The target is a DUF1858 domain-containing protein.

Target sequence: MKVTEKTTLKKILNKKNVEEILAKNGVPCLSCPMAQFEIDKLEIGEVCKMYDLDLEKILKELNLPDGRRVKNNG

Starting nanobody, numbered sequentially: QVQLVETGGGLVQAGGSLRLSCAASGSLVSRYTIGWFRQAPGKEREFVATIFWITGSTYYADSVKGRFTISRDNGKNMVYLQMHSLKPEDTAIYYCAAKKPLRGFSAEDFDYWGQGTQVTVSS

Backbone model:
């Protein structure tokens, strides 16, 4: 699934390994109890606008295949 | 910048009803979650109710659940607090407040506040 500015936060959370990407880019906690009232309809583009976050960077990172499946031996 | 103006406060007899209004304006105001707080003399400001801008979901403090109803008019950026079965304990200054999405319901989570409107419930 391709993540766009109109993708809801709940759909983004269905992807693997996305919480670290969101946290590193300043997106508020999505697994916290308060988030449950909004994530079904709140779009990533709206969050980035309200919090002045770099939407293009976030979308690029979220659209990497299945997170970063790289070997740890370097 | 968000501006909030409360109206509708006044004096009412116990058991009566009153409707408070919050007119919201400013940049991105439709994206803010609007809530009501109140502060009685000598007490800390306490959460009353909130309505989420995107879903219409509501959340109430236990002390007002079943008696107060929060609602909004999406076309006018208005939020209302309908109060029924008022008690003397509901006497307070009522504040409309706005927060960004994904934050909690503590007063510290709300960035913008109105001036307040006095509600007085007599015995």
């Amino acid at each position: 699934m391709k993540v766009t500015e109109k993708t809801t936060l709940k759909k983004i959370l269905n992807k693997k390994n996305v919480e670290e990407i969101l946290a590193k880019n300043g997106v508020p906690c999505l697994s916290c109890p308060m988030a449950q009232f909004e994530i079904d309809k709140l779009e990533i583009g709206e969050v980035c606008k309200m919090y002045d976050l770099d939407l293009e960077k976030i979308l690029k990172e979220l659209n990497l295949p299945d997170g970063r499946r790289v070997k740890n031996n370097g | 910048q968000v501006q909030l103006v409360e109206t509708g406060g006044g004096l009412v007899q116990a058991g009566g009803s009153l409707r408070l209004s919050c007119a919201a304006s400013g940049s991105l105001v439709s994206r803010y979650t609007i809530g009501w707080f109140r502060q009685a003399p000598g007490k800390e400001r306490e959460f009353v109710a909130t309505i989420f801008w995107i879903t219409g979901s509501t959340y109430y403090a236990d002390s007002v659940k079943g008696r107060f109803t929060i609602s909004r008019d999406n076309g006018k950026n208005m939020v209302y607090l309908q109060m029924h079965s008022l008690k003397p304990e509901d006497t307070a200054i009522y504040y409309c407040a706005a927060k960004k999405p994904l934050r909690g319901f503590s007063a510290e989570d709300f960035d913008y506040w109105g001036q307040g409107t006095q509600v007085t419930v007599s015995s």

Every structure here, and every gain, loss or tie, is computed rather than measured.

Q: The first design changes the binder's R to A at position 31 and L to I at position 102. R31, in CDR1, contacts target M50 and forms a salt bridge with E46. L102, in CDR3, nestles among target L9, P28, L30, A35 and L42, its backbone hydrogen-bonding to E38. What happens?

A: Predicted affinity is lower, so the starting nanobody remains the current lead. No reliable pose emerges. Losing the salt bridge or reshaping the leucine could be responsible.

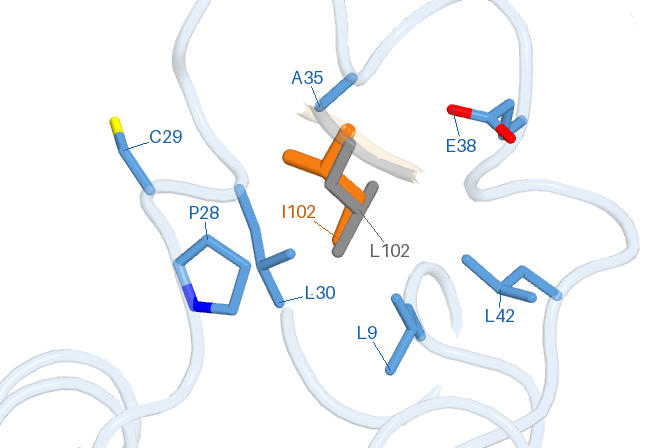
L to I at position 102 near target L9, P28 and L30, with the old side chain gray, the new one orange and target residues blue. These views use one predicted model apiece and draw its polar contacts as dashes; the text follows the consensus of the predictions, so the two can differ.

Q: Binder F52 rests on target F37 and E38, and its CDR2 neighbor I54 on K41. What follows from F to M at position 52 and I to R at position 54?

A: Predicted affinity is about the same, and the lead stays. M52 keeps only target E38. R54 pairs with target E46 as binder R31 loses that bridge, and binder K99 pairs with E38. The gains and losses may cancel.

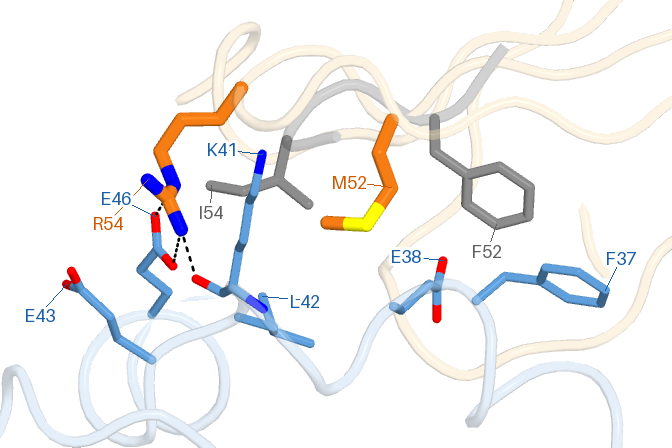
F to M at position 52 and I to R at position 54, near target F37, E38 and E46.

Q: Binder T55 grazes target F37. How does T to S at position 55 fare?

A: Predicted affinity holds level, leaving the lead in place. Serine grazes F37 too, though binder W53 loses target L42. Threonine's methyl group seems to matter little here.

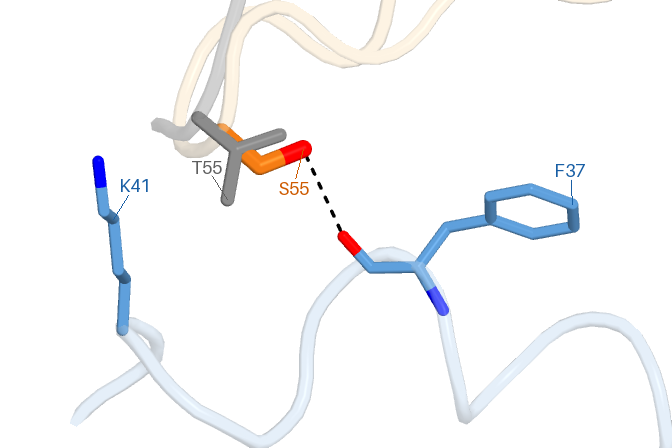
T to S at position 55, beside target F37 and K41.

Q: Binder R31 meets target E46 and M50, while K99 has no consistent partner. What about R to N at position 31 with K to Y at position 99?

A: Predicted affinity is much lower, and both are dropped. There is no dependable pose to explain why, although removing both positive charges may be unfavorable near the target's glutamates.

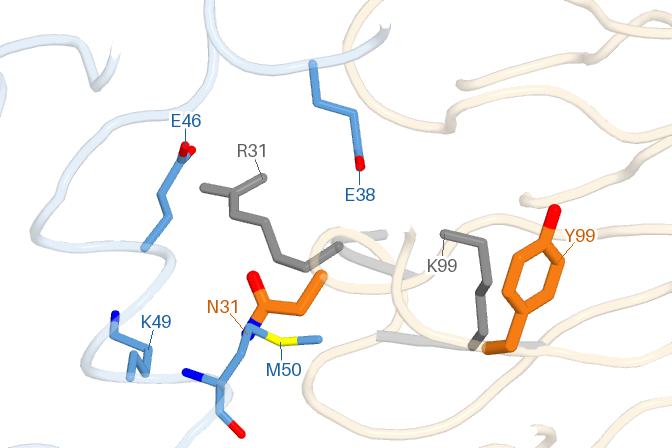
R to N at position 31 and K to Y at position 99, overlaid on the earlier pose near target E38 and E46.

Q: Binder P101 lies against target L42 and M50, with a backbone hydrogen bond to Y51. What does P to W at position 101 do?

A: The design is set aside with far lower predicted affinity and no convincing pose. Proline's compact ring probably both fits this spot and holds CDR3 in shape.

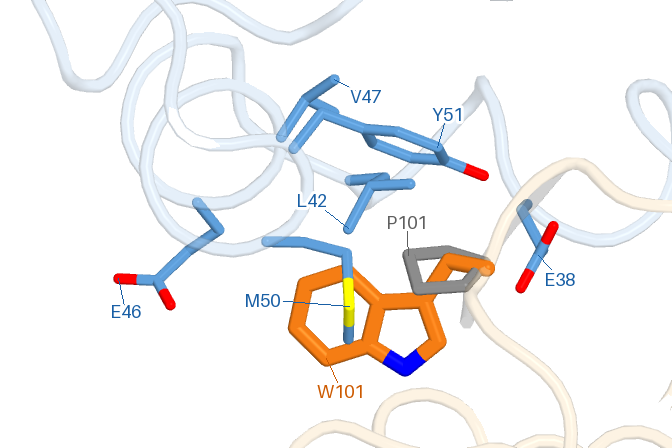
P to W at position 101, among target L42, M50 and Y51.

Q: Binder L102 occupies the pocket around target L9, P28 and L30. What is the effect of L to R at position 102?

A: Predicted affinity is much lower, and leucine stays. The pose is uncertain, but burying a long, charged side chain among hydrophobic residues is likely to be costly.

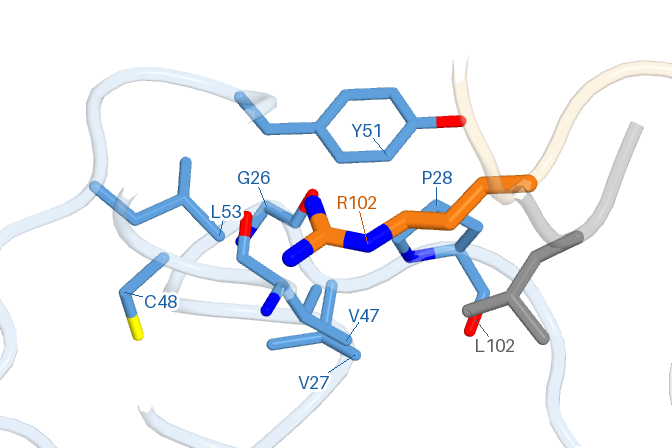
L to R at position 102, overlaid on the earlier pose near target P28, V47 and Y51.

Q: Binder F52 contacts target F37 and E38, and Y59 makes no regular contact. How do F to V at position 52 and Y to E at position 59 compare?

A: Predicted affinity is essentially unchanged, as is the lead. V52 only brushes E38, E59 finds no steady partner, and target L42 trades binder W53 for R31. The ring at position 52 appears dispensable in this setting.

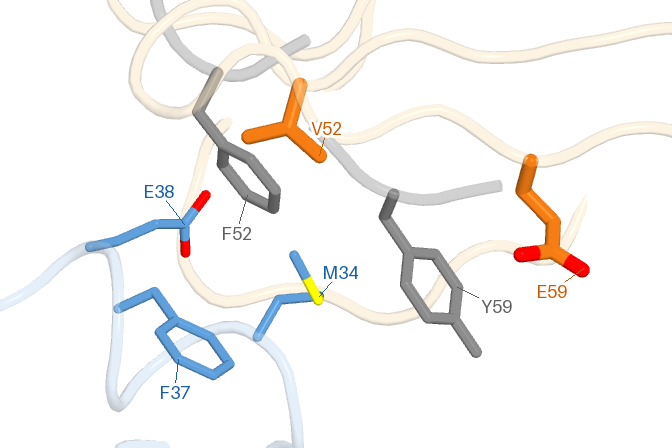
F to V at position 52 and Y to E at position 59, near target M34, F37 and E38.

Q: Binder W53 leans on target L42, and R103 skims M34 and Y51. What comes of W to Y at position 53 and R to F at position 103?

A: Predicted affinity is far lower, so neither is kept. Without a trustworthy pose, poorer packing at position 53 cannot be told apart from crowding at 103.

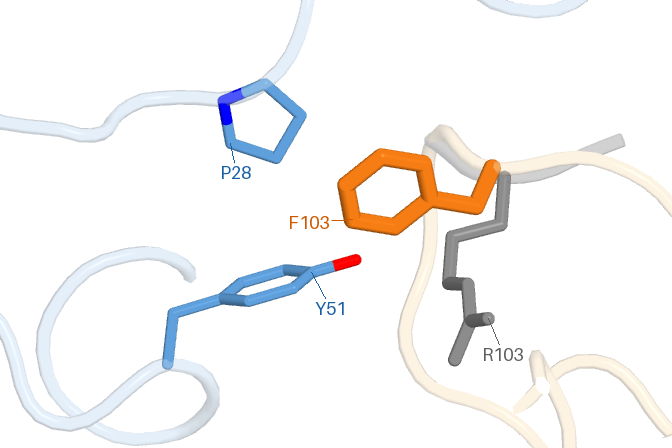
R to F at position 103, near target P28 and Y51.

Q: With binder R103 only skimming target M34 and Y51, what does R to V at position 103 do alone?

A: Predicted affinity stays about level, and the lead stands. Valine makes the same light contacts, while binder Y59 gains target F37 and W53 loses L42. The charge at 103 seems unnecessary.

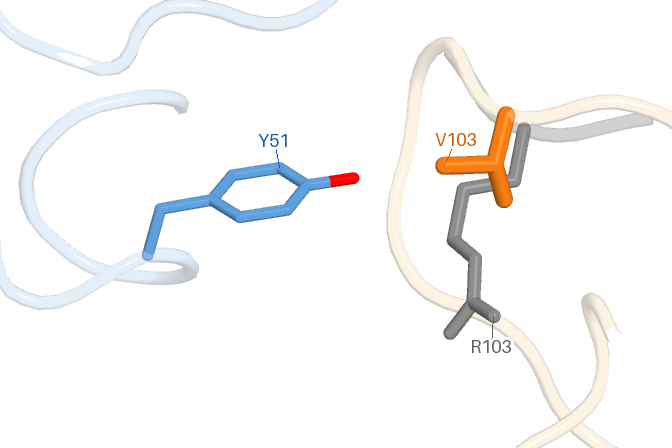
R to V at position 103, beside target Y51.

Q: Binder L102 fills the hydrophobic pocket, and G104 grazes target M34. What about L to Y at position 102 and G to K at position 104?

A: Much lower predicted affinity rules out the pair, and no clear pose forms. Tyrosine may be too bulky, or the loop may need glycine's flexibility.

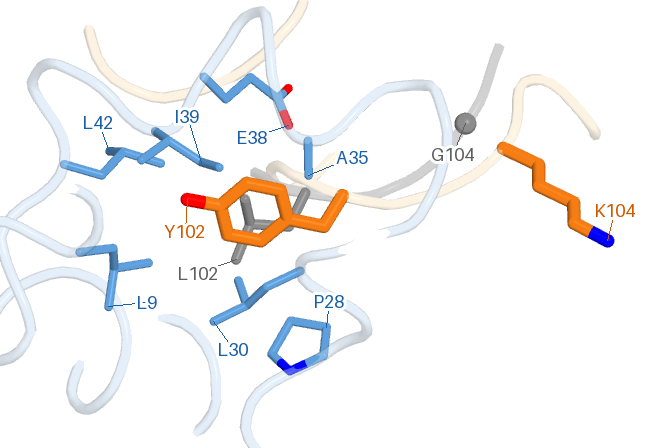
L to Y at position 102 and G to K at position 104, near target L30, A35 and E38.

Q: Binder I54 touches target K41, while T58 has no steady contact. How does a design with I to R at position 54 and T to I at position 58 fare?

A: Predicted affinity is higher, and this becomes the current lead. R54 lies along target K41, L42 and E46 and forms salt bridges with E43 and E46. I58 has no steady contact either. Binder R31 loses E46 and sits near the like-charged target K49. Arginine plausibly suits this acidic patch, but it gave no net gain alongside M52, so I58 may contribute.

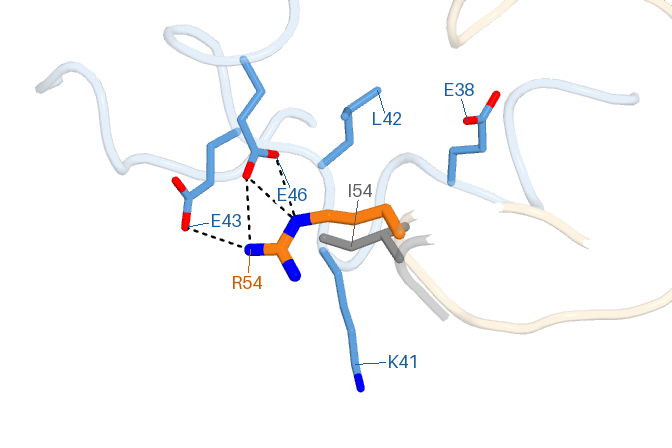
I to R at position 54, near target K41, E43 and E46.

Q: Binder F105, in CDR3, rests on target M34. What follows from F to T at position 105?

A: This design takes over as lead, with higher predicted affinity. Threonine still contacts M34, and binder R31 no longer sits close to target K49. The smaller side chain may let the binder settle more comfortably.

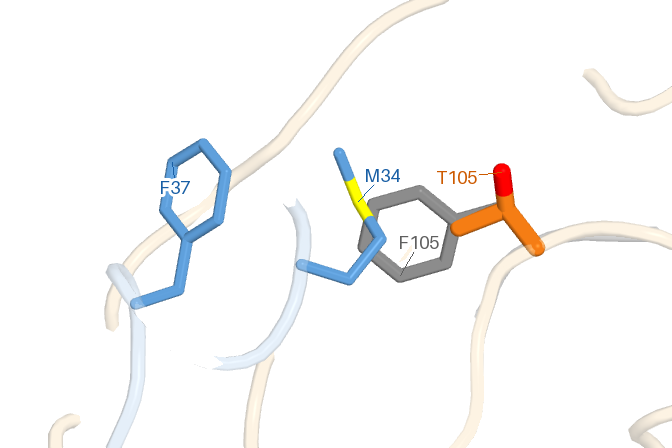
F to T at position 105, beside target M34 and F37.

Q: Binder R54 lies along target K41 and L42 and pairs with E43 and E46. What does R to I at position 54 do?

A: Predicted affinity is about the same, so the lead keeps arginine. I54 contacts target E38 and K41. Binder R31 regains its bridge to E46, perhaps compensating, though it again approaches target K49.

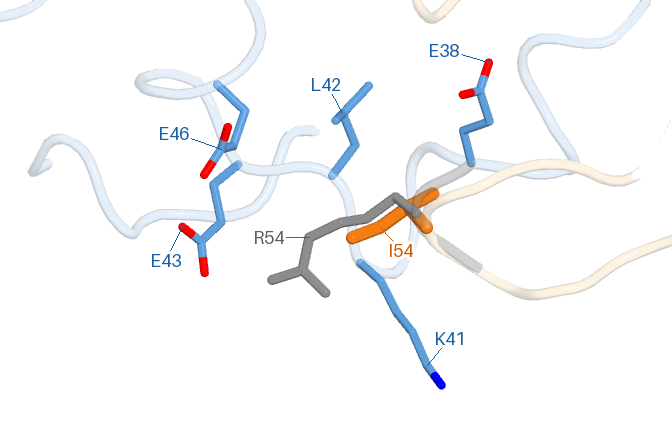
R to I at position 54, near target E38, K41 and E46.

Q: Binder R31 now rests on target M50, and R103 brushes M34, E38 and Y51. What comes of R to G at position 31 and R to L at position 103?

A: Predicted affinity is higher, making this the current lead. G31 grazes M50, and L103 grazes M34 and Y51. Binder L28 loses M50, and K100 loses a hydrogen bond to its backbone. These contacts do not explain the gain, though neither arginine was forming a salt bridge.

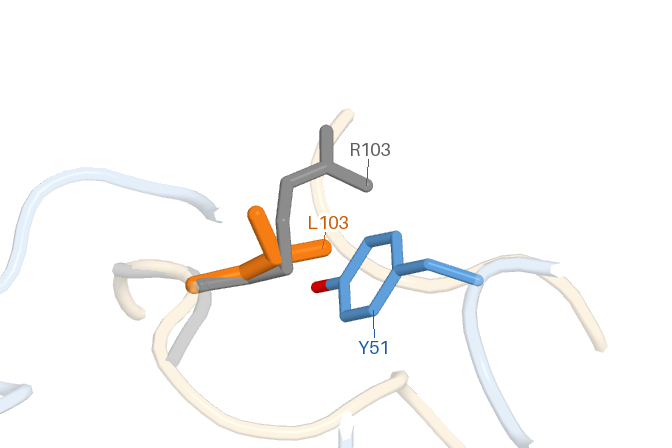
R to L at position 103, beside target Y51.

Q: Binder T33 lightly touches target E38, and P101 meets L42, M50 and Y51. What about T to S at position 33 with P to N at position 101?

A: Predicted affinity is far lower, with no credible pose, and the lead stays. Losing proline is the likelier cause, given the tryptophan result, but S33 is not tested alone.

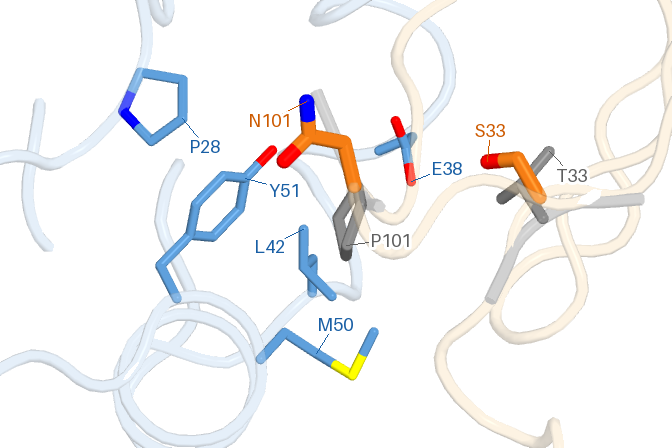
T to S at position 33 and P to N at position 101, overlaid on the earlier pose near target E38, L42 and M50.

Q: Binder Y32 contacts target M50, and L102 now reaches V47 as well as the rest of its pocket. How do Y to W at position 32 and L to I at position 102 fare?

A: Both are discarded, as predicted affinity is lower. W32 keeps M50, and I102 keeps the backbone bond to E38 but loses A35. Isoleucine's earlier branching may fill the pocket less well, although tryptophan could share the blame.

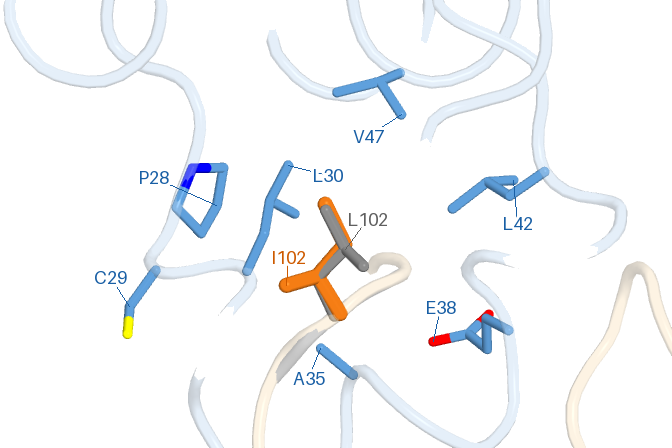
L to I at position 102, among target P28, A35 and V47.

Q: Binder F52 sits on target F37 and E38, and W53 on L42 and E46. What follows from F to N at position 52 and W to D at position 53?

A: Predicted affinity is much lower, and the lead holds. Binder N52 and T33 hydrogen-bond to target E38, but D53 has no steady partner. Binder R54 loses K41 and L42, and T55 its bond to the F37 backbone. The new bonds apparently cannot replace the packing, and aspartate may be repelled by E46.

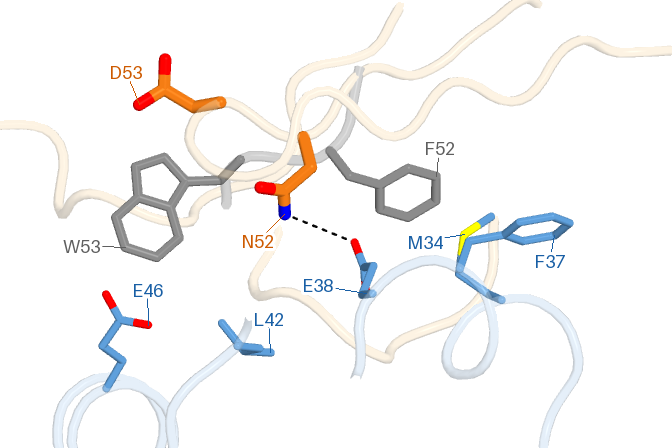
F to N at position 52 and W to D at position 53, near target F37, E38 and L42.

Q: Binder S57 touches target F37, and K100 lies against M50 and Y51. What do S to W at position 57 and K to F at position 100 do?

A: The pair is dropped, with far lower predicted affinity and no reliable pose. Either ring might crowd the interface.

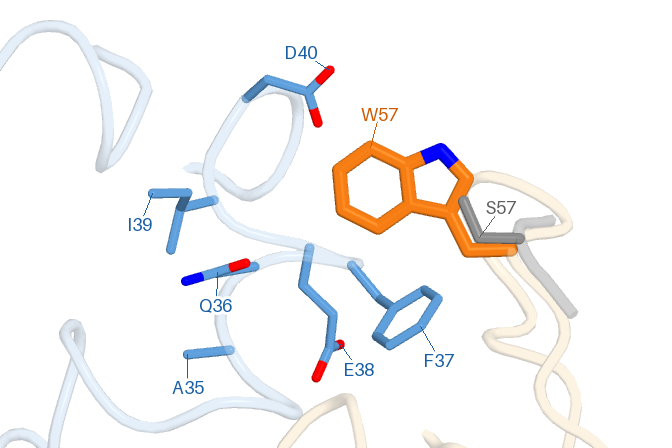
S to W at position 57, overlaid on the earlier pose near target Q36, F37 and E38.

Q: Binder R54 lies along target K41 and L42 and pairs with E46, while T105 touches M34. What about R to I at position 54 and T to F at position 105?

A: Predicted affinity is much lower, and the lead is retained. I54 touches L42 and E46 without a salt bridge, and F105 still meets M34. Binder W53 loses L42 and E46, and T55 its bond to the F37 backbone. Phenylalanine was already the weaker choice, and with G31 no arginine takes over E46, so both substitutions may matter.

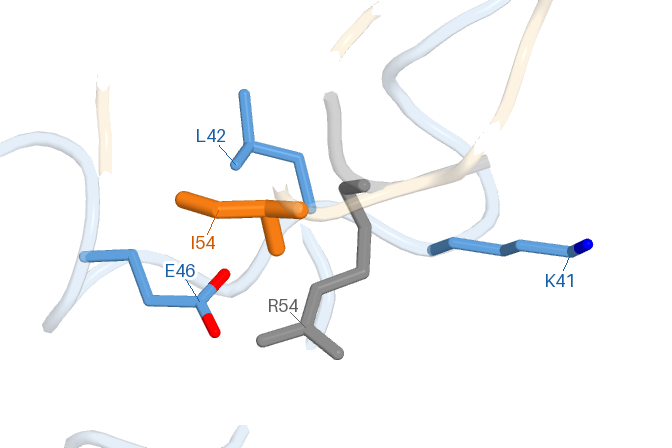
R to I at position 54, near target K41, L42 and E46.

The best design carries G31, R54, I58, L103 and T105. Its modelled interface is confident, and its predicted affinity is far higher than the starting nanobody's.

Final sequence: QVQLVETGGGLVQAGGSLRLSCAASGSLVSGYTIGWFRQAPGKEREFVATIFWRTGSIYYADSVKGRFTISRDNGKNMVYLQMHSLKPEDTAIYYCAAKKPLLGTSAEDFDYWGQGTQVTVSS

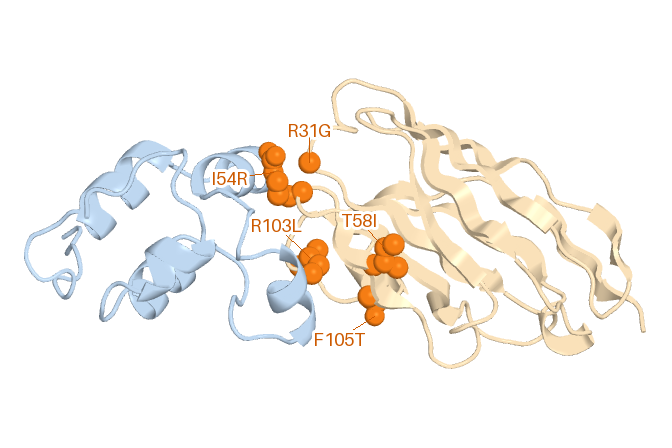
The final complex, with the target pale blue, the binder pale orange and side chains that differ from the start as orange spheres.

Against this target, the predictions favor a CDR3 with leucine at 102 in the pocket of target L9, P28, L30, A35, L42 and V47. Beside it they favor proline at 101, with K100 and Y32 also resting on target M50. In CDR2, they favor W53 against target L42 and an arginine able to pair with E46, best placed at 54, while F52, T55, S57 and Y59 cover the area around target F37. Threonine is preferred to phenylalanine at 105, and positions 31 and 103 need no charge once R54 is present. The predictions argue against replacing P101 or L102, exchanging the CDR2 aromatics for polar or acidic residues, and adding large rings at 57 and 100 together.